The target is a bacterial winged helix-turn-helix domain-containing protein. The site is mostly helical: one helix presents a tyrosine, a tryptophan, an aspartate and several polar side chains, and a nearby loop offers a lysine.

The target sequence is: MQERIGYTAGNIWDYLSQNGEATSNRLKTALKENDKAISLALGWLARENKIEFVKEGRSQLIRLKT

The binder is an antibody Fv, which starts as: VH: EVQLVESGGGLVQPKGSLKLSCATSGFTFSDFMMHWVRQAPGKDLEWVARIFKKSVSYATYYAASVKDRITISRDDSQSMLYLEMNSLRSEDTAMYYCVRNAAKGQGNALEFWGQGTTLTVSS VL: EIQMTQTTSSLSASLGDRVTISCRASQDIGYSVNWYQQQPDGAVKLLIYYADNLNSGVPSRFSGSGSGTDYSLTITNLEQEDIATYFCQQKGGMTFTFGGGTKLEIK

Folding the sequences together gives this model.
């Protein structure tokens, strides 16, 4: 469980570094992951202070902290 | 046409140093993450290092086996990738490939590979 | 660190055959597997990315499948140019790990 969450978190970080910011739906589609896996991995990255969430209207964008 | 041409390989003594180069053409070099991958004679492919784009401050990552001895770098103005290797050992003997990361939307596949340059560390 | 295991190191088949090359990850890595072809002269190209996506310019007789820990590369209607070594590779986090390769020979 924890290894899988960490693995997905690494893939999210790598995606954002390559593609900039994204919604969680874009991450789900791009990484072929379900909502639960993406949410757990985003929580991991947020707790490690590696990402930030930015509201754009009703959408939530995720991007790397510089 | 995408081209990746490695150079700078050769015969080097143990504890010596060498700098490999990769000249690229046929694409906008600054838009891509780049890698070095090596293969010892008769052995598996081994990823060595990657370097990111300017947008993430050219972040670099290395295989544990080569950390602290190897430096990956790039020159976006000349479309060049480099691998500087120090304190060379016999296990560093290999074919070294310059590799372009896949474009956006294809994940981190190792999409285009050069023909390689051979480094031999004398015994 | 994640290990990728290709238990079959070499495989012989006839022209026109269908072959399947297997790869196993040491942990669940979802769809984070790529496949590469290395020609006898050392030239390498990407065949499959994200377990089952065919790379541009790769013949449709190549296909990939699997998820979790077990992955396969399938080649149908084998041709002479398919003489090569095939590597699976995991991509995750910041580092990459390759399998040991499967050498395909055609009789």
């Amino acid at each position: 469980m924890q290894e899988r969450i960490g693995y997905t978190a690494g893939n999210i970080w790598d995606y954002l570094s390559q593609n900039g910011e994204a919604t969680s739906n874009r991450l789900k589609t791009a990484l072929k992951e379900n909502d639960k896996a993406i949410s757990l991995a985003l929580g991991w990255l947020a707790r490690e202070n590696k990402i930030e969430f930015v509201k754009e209207g009703r959408s939530q964008l995720i991007r790397l902290k510089t | 046409e995408v081209q990746l041409v490695e150079s700078g390989g050769g015969l080097v003594q143990p504890k010596g140093s060498l700098k490999l180069s990769c000249a690229t053409s046929g694409f906008t070099f600054s838009d891509f993450m780049m890698h070095w991958v090596r293969q010892a004679p008769g052995k598996d492919l081994e990823w060595v290092a990657r370097i990111f784009k300017k947008s993430v401050s050219y972040a670099t990552y290395y295989a544990a086996s080569v950390k602290d001895r190897i430096t990956i770098s790039r020159d976006d103005s000349q479309s060049m990738l480099y691998l500087e290797m120090n304190s060379l050992r016999s296990e560093d003997t290999a074919m070294y490939y310059c590799v372009r990361n896949a474009a956006k939307g294809q994940g981190n596949a190792l999409e285009f590979w050069g023909q390689g340059t051979t480094l031999t560390v004398s015994s | 660190e994640i290990q990728m295991t290709q238990t079959t190191s070499s495989l012989s088949a006839s022209l026109g055959d269908r072959v399947t090359i297997s790869c196993r990850a040491s942990q669940d890595i979802g769809y984070s597997v790529n496949w590469y072809q290395q020609q006898p002269d050392g030239a390498v190209k990407l065949l499959i990315y994200y377990a089952d996506n065919l790379n541009s310019g790769v013949p449709s007789r190549f296909s990939g499948s699997g998820s979790g820990t077990d992955y396969s590369l399938t080649i149908t209607n084998l041709e002479q140019e398919d003489i090569a070594t095939y590597f699976c590779q995991q991509k995750g986090g910041m580092t990459f790990t390759f399998g040991g390769g499967t050498k395909l020979e055609i009789k």

All structures and binding outcomes here are computed predictions, not measurements. Numbering runs sequentially along each chain. Binder residues are marked heavy-chain or light-chain, and unmarked residues belong to the target. Each candidate is built on, and compared with, the best design so far, called the template.

At the start, the heavy chain covers Trp13, Asp14 and Ser17 through Asn19. The light chain surrounds Tyr7 and reaches Arg4, Asn11, Trp13, Leu31 and Lys32.

Changing heavy-chain phenylalanine 52 to tyrosine and light-chain tyrosine 31 to leucine appears detrimental to predicted binding. The original rings rest against Trp13 and Ser17, and against Lys32, respectively. The candidate cannot be placed reliably on the target, and neither replacement can be blamed alone.

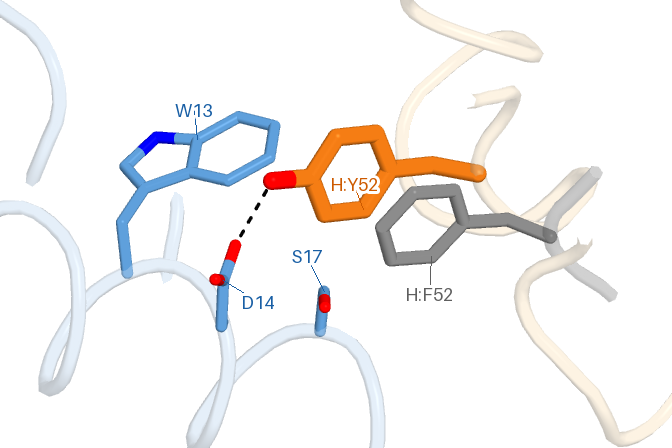
Heavy-chain phenylalanine 52 to tyrosine beside Trp13, Asp14 and Ser17, with the old side chain gray, the new one orange and target residues blue. Each close-up shows one of several predicted models, with close polar atoms joined by dashes; the text counts only contacts that most of the models share.

The change of light-chain glycine 30 to proline and serine 32 to leucine is neutral for predicted binding. Proline leans on Arg4, but leucine gives up the serine's packing on Tyr7 and hydrogen bond to Asn11. Gains and losses may cancel, and the template stays.

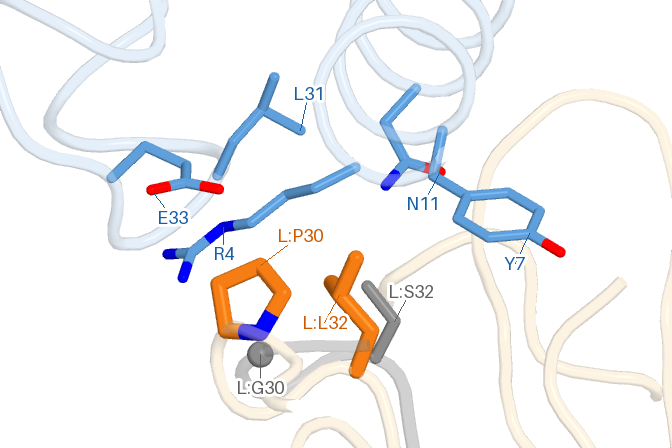
Light-chain glycine 30 to proline and serine 32 to leucine, with Arg4, Tyr7, Asn11 and Leu31.

With heavy-chain asparagine 101 to glutamine and light-chain methionine 94 to phenylalanine, the binder is predicted to perform like the template. The glutamine stays peripheral, while the phenylalanine keeps the Trp13 contact and adds Gly10. Neither is retained.

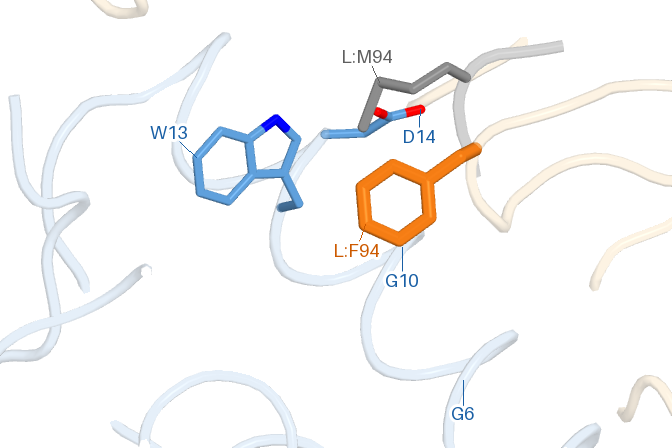
Light-chain methionine 94 to phenylalanine near Gly10 and Trp13.

Changing heavy-chain lysine 53 to methionine and alanine 102 to serine appears beneficial to predicted binding. The lysine only grazes Ser17 and Gln18, whereas methionine lies against Gln18. The serine, like the alanine, hardly reaches the target. Uncharged packing on Gln18 is a plausible cause, though it is not isolated. Both replacements enter the template.

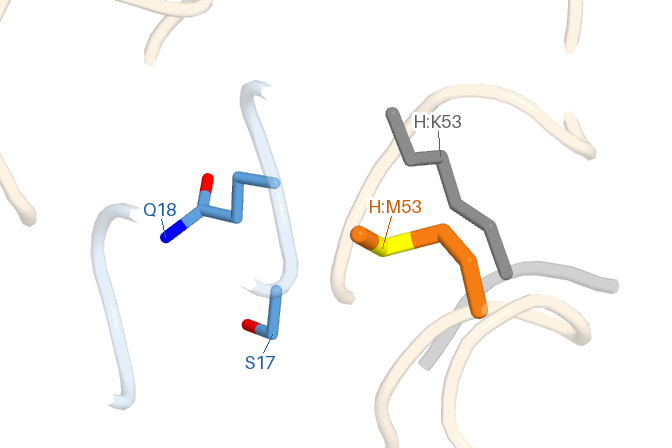
Heavy-chain lysine 53 to methionine beside Ser17 and Gln18.

The change of heavy-chain arginine 50 to leucine and phenylalanine 52 to asparagine badly hurts predicted binding. It removes both a salt bridge to Asp14 and the ring covering Trp13, Asp14 and Ser17. No dependable pose emerges, perhaps because two neighboring supports go at once.

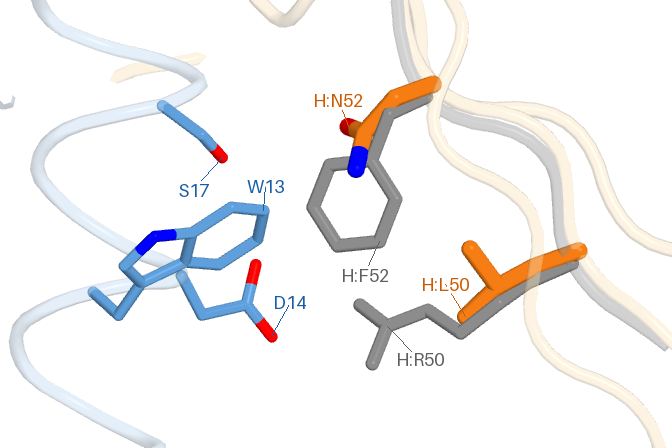
Heavy-chain arginine 50 to leucine and phenylalanine 52 to asparagine, overlaid on the earlier pose near Trp13, Asp14 and Ser17.

With heavy-chain lysine 104 to tyrosine, plus light-chain tyrosine 50 to arginine and asparagine 53 to serine, the binder is expected to underperform the template severely. In the template, the lysine lies along Gln18 and Asn19, and the tyrosine contacts Leu31 and Lys32. An arginine might repel Lys32, but the candidate's pose is too uncertain to tell.

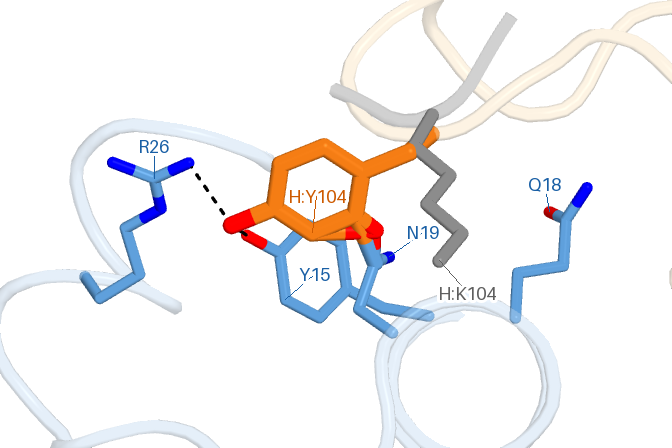
Heavy-chain lysine 104 to tyrosine with Tyr15, Gln18, Asn19 and Arg26.

Changing heavy-chain arginine 50 to phenylalanine, heavy-chain asparagine 108 to threonine and light-chain tyrosine 50 to proline appears highly detrimental to predicted binding. Two partners of Asp14 are replaced, along with the ring against Leu31 and Lys32. Again there is no trustworthy pose from which to apportion the loss.

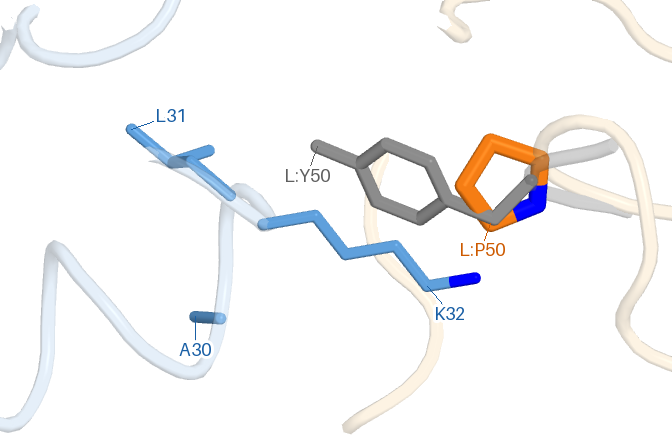
Light-chain tyrosine 50 to proline, overlaid on the earlier pose near Ala30, Leu31 and Lys32.

The change of heavy-chain methionine 33 to glutamine and light-chain isoleucine 29 to tryptophan hurts predicted binding. Glutamine trades packing on Gln18 for hydrogen bonds to Asp14 and Gln18, and tryptophan extends from Tyr7 to Glu3 and Arg4. However, light-chain Asp28 and Ser32 lose their packing on Arg4 and Tyr7, so the large ring may be displacing its neighbors.

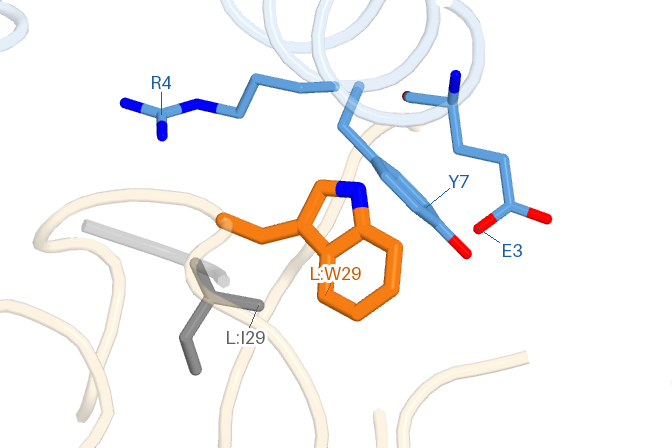
Light-chain isoleucine 29 to tryptophan beside Glu3, Arg4 and Tyr7.

With heavy-chain serine 55 to asparagine, the binder is predicted to outperform the template. Serine only brushes Ser17, whereas the longer asparagine forms a hydrogen bond with its backbone. That bond probably explains the gain, and this single replacement is carried forward.

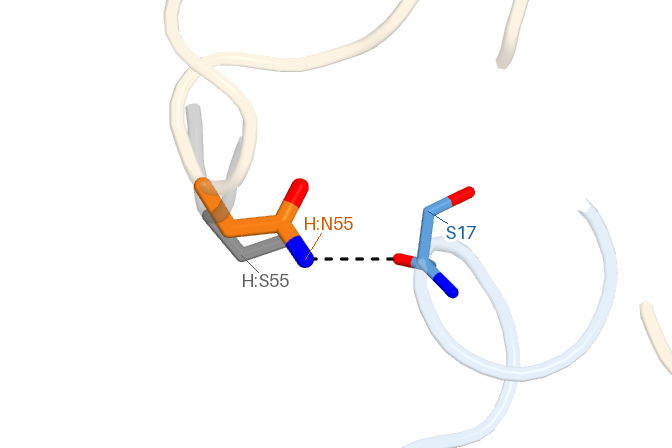
Heavy-chain serine 55 to asparagine beside Ser17.

Changing heavy-chain arginine 50 to lysine appears strongly detrimental to predicted binding. Lysine keeps the salt bridge to Asp14, and heavy-chain Gly105 even gains a backbone hydrogen bond to Asn19. The contacts do not explain the loss, but preserving charge is evidently not enough in this template.

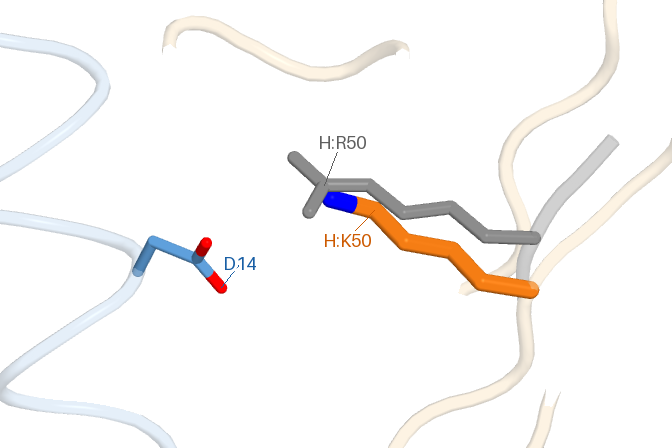
Heavy-chain arginine 50 to lysine beside Asp14.

The change of light-chain serine 32 to asparagine and asparagine 53 to aspartate helps predicted binding. The new asparagine sits against Tyr7, as the serine does. The aspartate turns a marginal contact with Lys32 into a salt bridge, joining the one from light-chain Asp52. Charge pairing is the likely benefit, although new hydrogen bonds to Arg4 and Ala30 may contribute. The template takes both replacements.

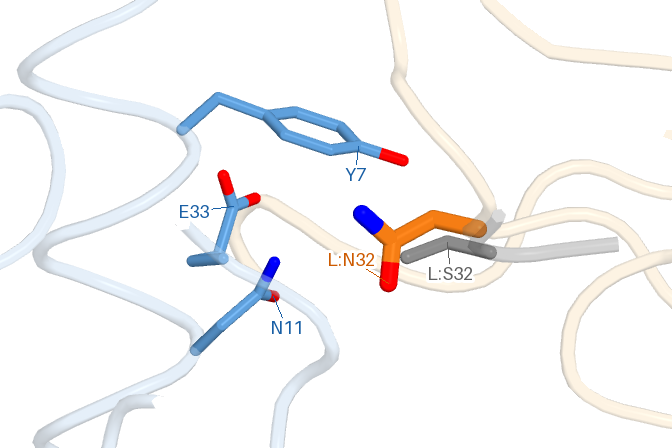
Light-chain serine 32 to asparagine with Tyr7, Asn11 and Glu33.

With light-chain aspartate 28 to arginine, the binder is expected to underperform the template. The backbone hydrogen bond to Arg4 disappears, and light-chain Tyr50 loses contacts with Leu31 and Lys32. A positive charge beside Arg4 may push the light chain out of position.

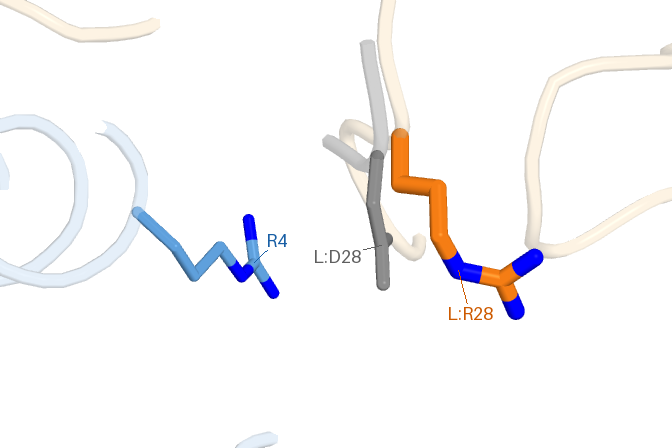
Light-chain aspartate 28 to arginine beside Arg4.

Changing heavy-chain methionine 33 to isoleucine and light-chain phenylalanine 96 to tyrosine appears detrimental to predicted binding. Isoleucine settles against Gln18, which the methionine by now only skims. Neither ring makes a lasting target contact, yet heavy-chain Asn108 loses its hydrogen bond to Asp14 and light-chain Met94 leaves Gly10.

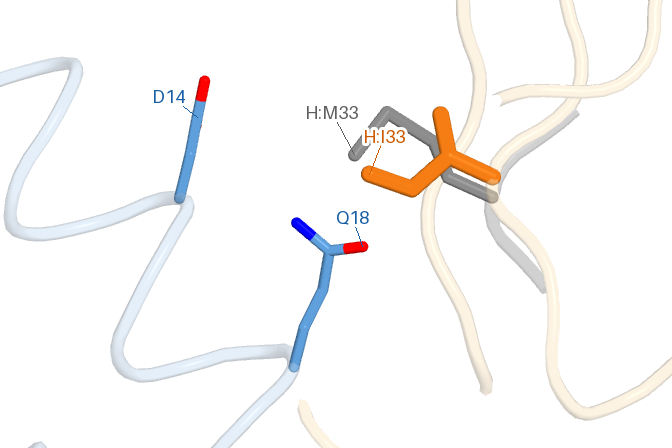
Heavy-chain methionine 33 to isoleucine near Asp14 and Gln18.

The change of heavy-chain methionine 33 to isoleucine alone is neutral for predicted binding, and the template stays. The same Gln18 contact forms. This points to light-chain Tyr96 as the previous candidate's problem, presumably through an indirect effect of its hydroxyl.

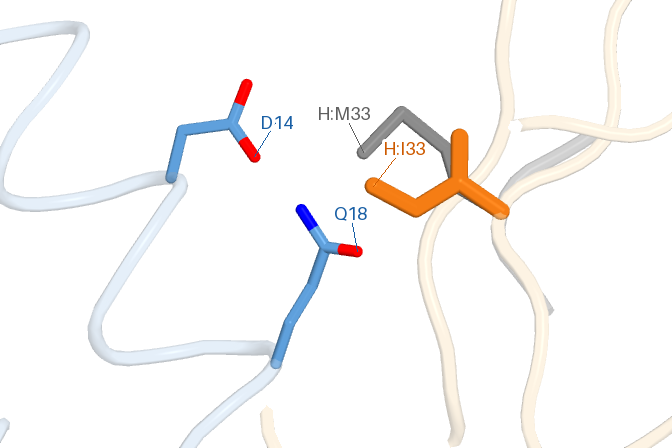
Heavy-chain methionine 33 to isoleucine as a single replacement, with Asp14 and Gln18.

With heavy-chain methionine 33 to isoleucine, heavy-chain asparagine 108 to methionine and light-chain methionine 94 to arginine, the binder is predicted to outperform the template. Isoleucine again meets Gln18. Heavy-chain Met108 packs against Asp14 in place of hydrogen bonds to Asp14 and Gln18, while heavy-chain Ser102 gains a backbone hydrogen bond to Gln18. Light-chain Arg94 gives up the packing on Gly10 and Trp13, and heavy-chain Arg50 loses its salt bridge.

Since isoleucine alone is neutral, the gain probably involves the other two replacements, though the contacts do not clearly account for it. All three enter the template.

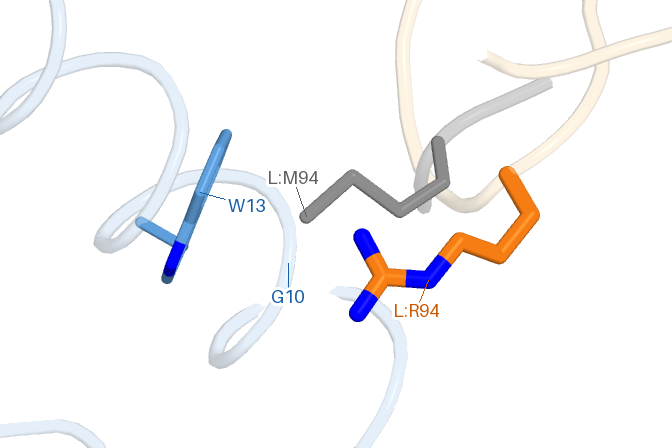
Light-chain methionine 94 to arginine near Gly10 and Trp13.

Changing heavy-chain arginine 50 to valine, with light-chain aspartate 52 to asparagine and arginine 94 to serine, appears inconsequential for predicted binding. Both arginines are marginal contacts in this template, which may be why heavy-chain position 50 now tolerates replacement. The asparagine holds Lys32 by a hydrogen bond instead of a salt bridge. The template is unchanged.

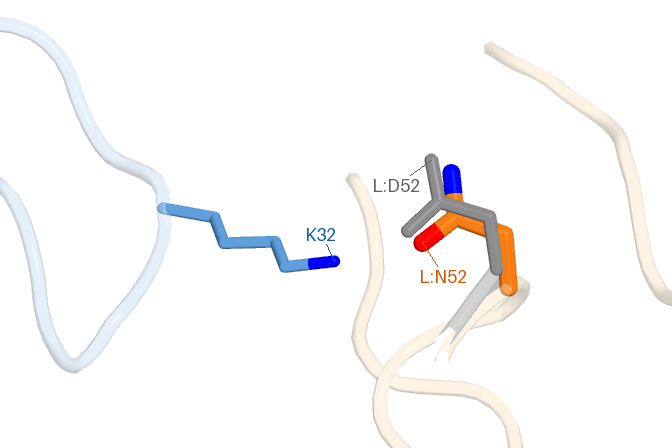
Light-chain aspartate 52 to asparagine beside Lys32.

The change of heavy-chain phenylalanine 52 to glutamate and light-chain aspartate 53 to arginine greatly hurts predicted binding. Glutamate still touches Trp13 but brings negative charge close to Asp14. Arginine finds the backbone of Thr29 and Ala30 but swaps the Lys32 salt bridge for a like-charge encounter. Repulsion at either spot could outweigh the new hydrogen bonds.

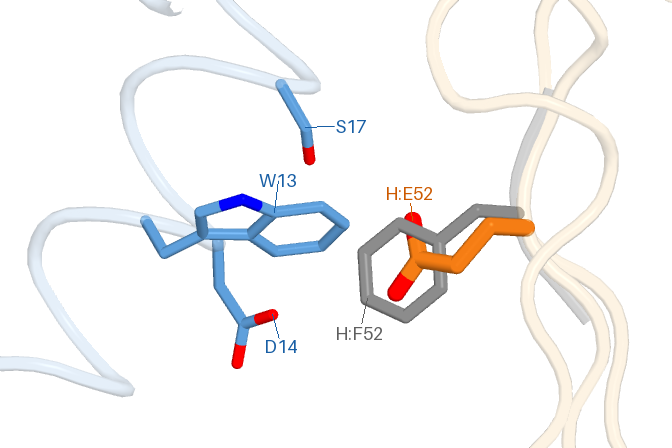
Heavy-chain phenylalanine 52 to glutamate with Trp13, Asp14 and Ser17.

With heavy-chain valine 56 to leucine and light-chain glycine 93 to phenylalanine, the binder is expected to fall far below the template. Leucine keeps Ser17 but loses Trp13. Phenylalanine covers Gly10 and Trp13 at the cost of the glycine's backbone hydrogen bond to Asn11. Heavy-chain Phe52, Met53 and Asn55 also lose contacts, suggesting that added bulk disturbs the fit along the helix.

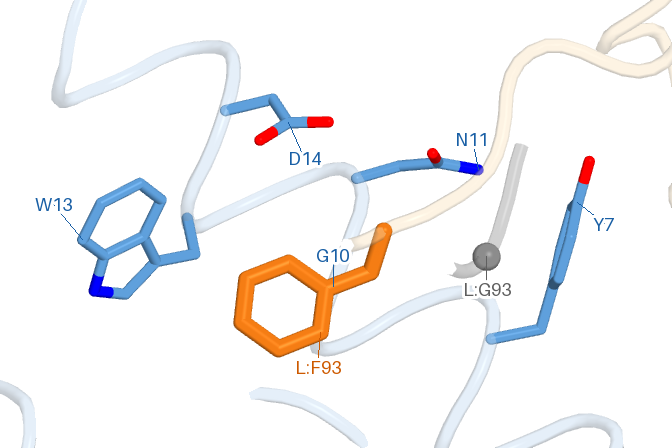
Light-chain glycine 93 to phenylalanine with Gly10, Asn11 and Trp13.

The best design overall carries heavy-chain Ile33, Met53, Asn55, Ser102 and Met108, with light-chain Asn32, Asp53 and Arg94. It is predicted to bind far better than the starting antibody, and its interface is modelled with confidence.

Its sequence is: VH: EVQLVESGGGLVQPKGSLKLSCATSGFTFSDFIMHWVRQAPGKDLEWVARIFMKNVSYATYYAASVKDRITISRDDSQSMLYLEMNSLRSEDTAMYYCVRNSAKGQGMALEFWGQGTTLTVSS VL: EIQMTQTTSSLSASLGDRVTISCRASQDIGYNVNWYQQQPDGAVKLLIYYADDLNSGVPSRFSGSGSGTDYSLTITNLEQEDIATYFCQQKGGRTFTFGGGTKLEIK

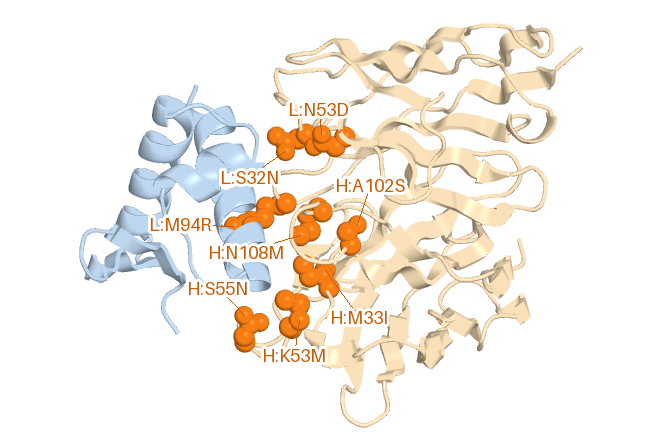
The whole final complex, with the target pale blue, the binder pale orange and side chains that differ from the start as orange spheres.

Along Trp13 to Gln18, the predictions favor close-fitting, uncharged side chains: heavy-chain Phe52 and Val56 over Trp13 and Ser17, Met108 against Asp14, and Ile33 and Met53 against Gln18. The best-supported single gain is heavy-chain Asn55, which reaches the Ser17 backbone. A salt bridge to Asp14 is neither sufficient nor always needed.

Around Tyr7 and Asn11, they favor light-chain Ile29 and Asn32 for packing, Gln90 for a hydrogen bond, and Gly92 and Gly93 for backbone hydrogen bonds. At Leu31 and Lys32, they favor the ring of light-chain Tyr50, with Tyr31 also on Lys32, an aspartate at light-chain 53 and an acid or amide at light-chain 52.

They disfavor positive charge facing Arg4 or Lys32, negative charge beside Asp14, and bulky rings at light-chain 29 or 93, although most of this evidence comes from combined replacements. Even conservative replacements, such as lysine at heavy-chain 50 or tyrosine at light-chain 96, can cost predicted binding.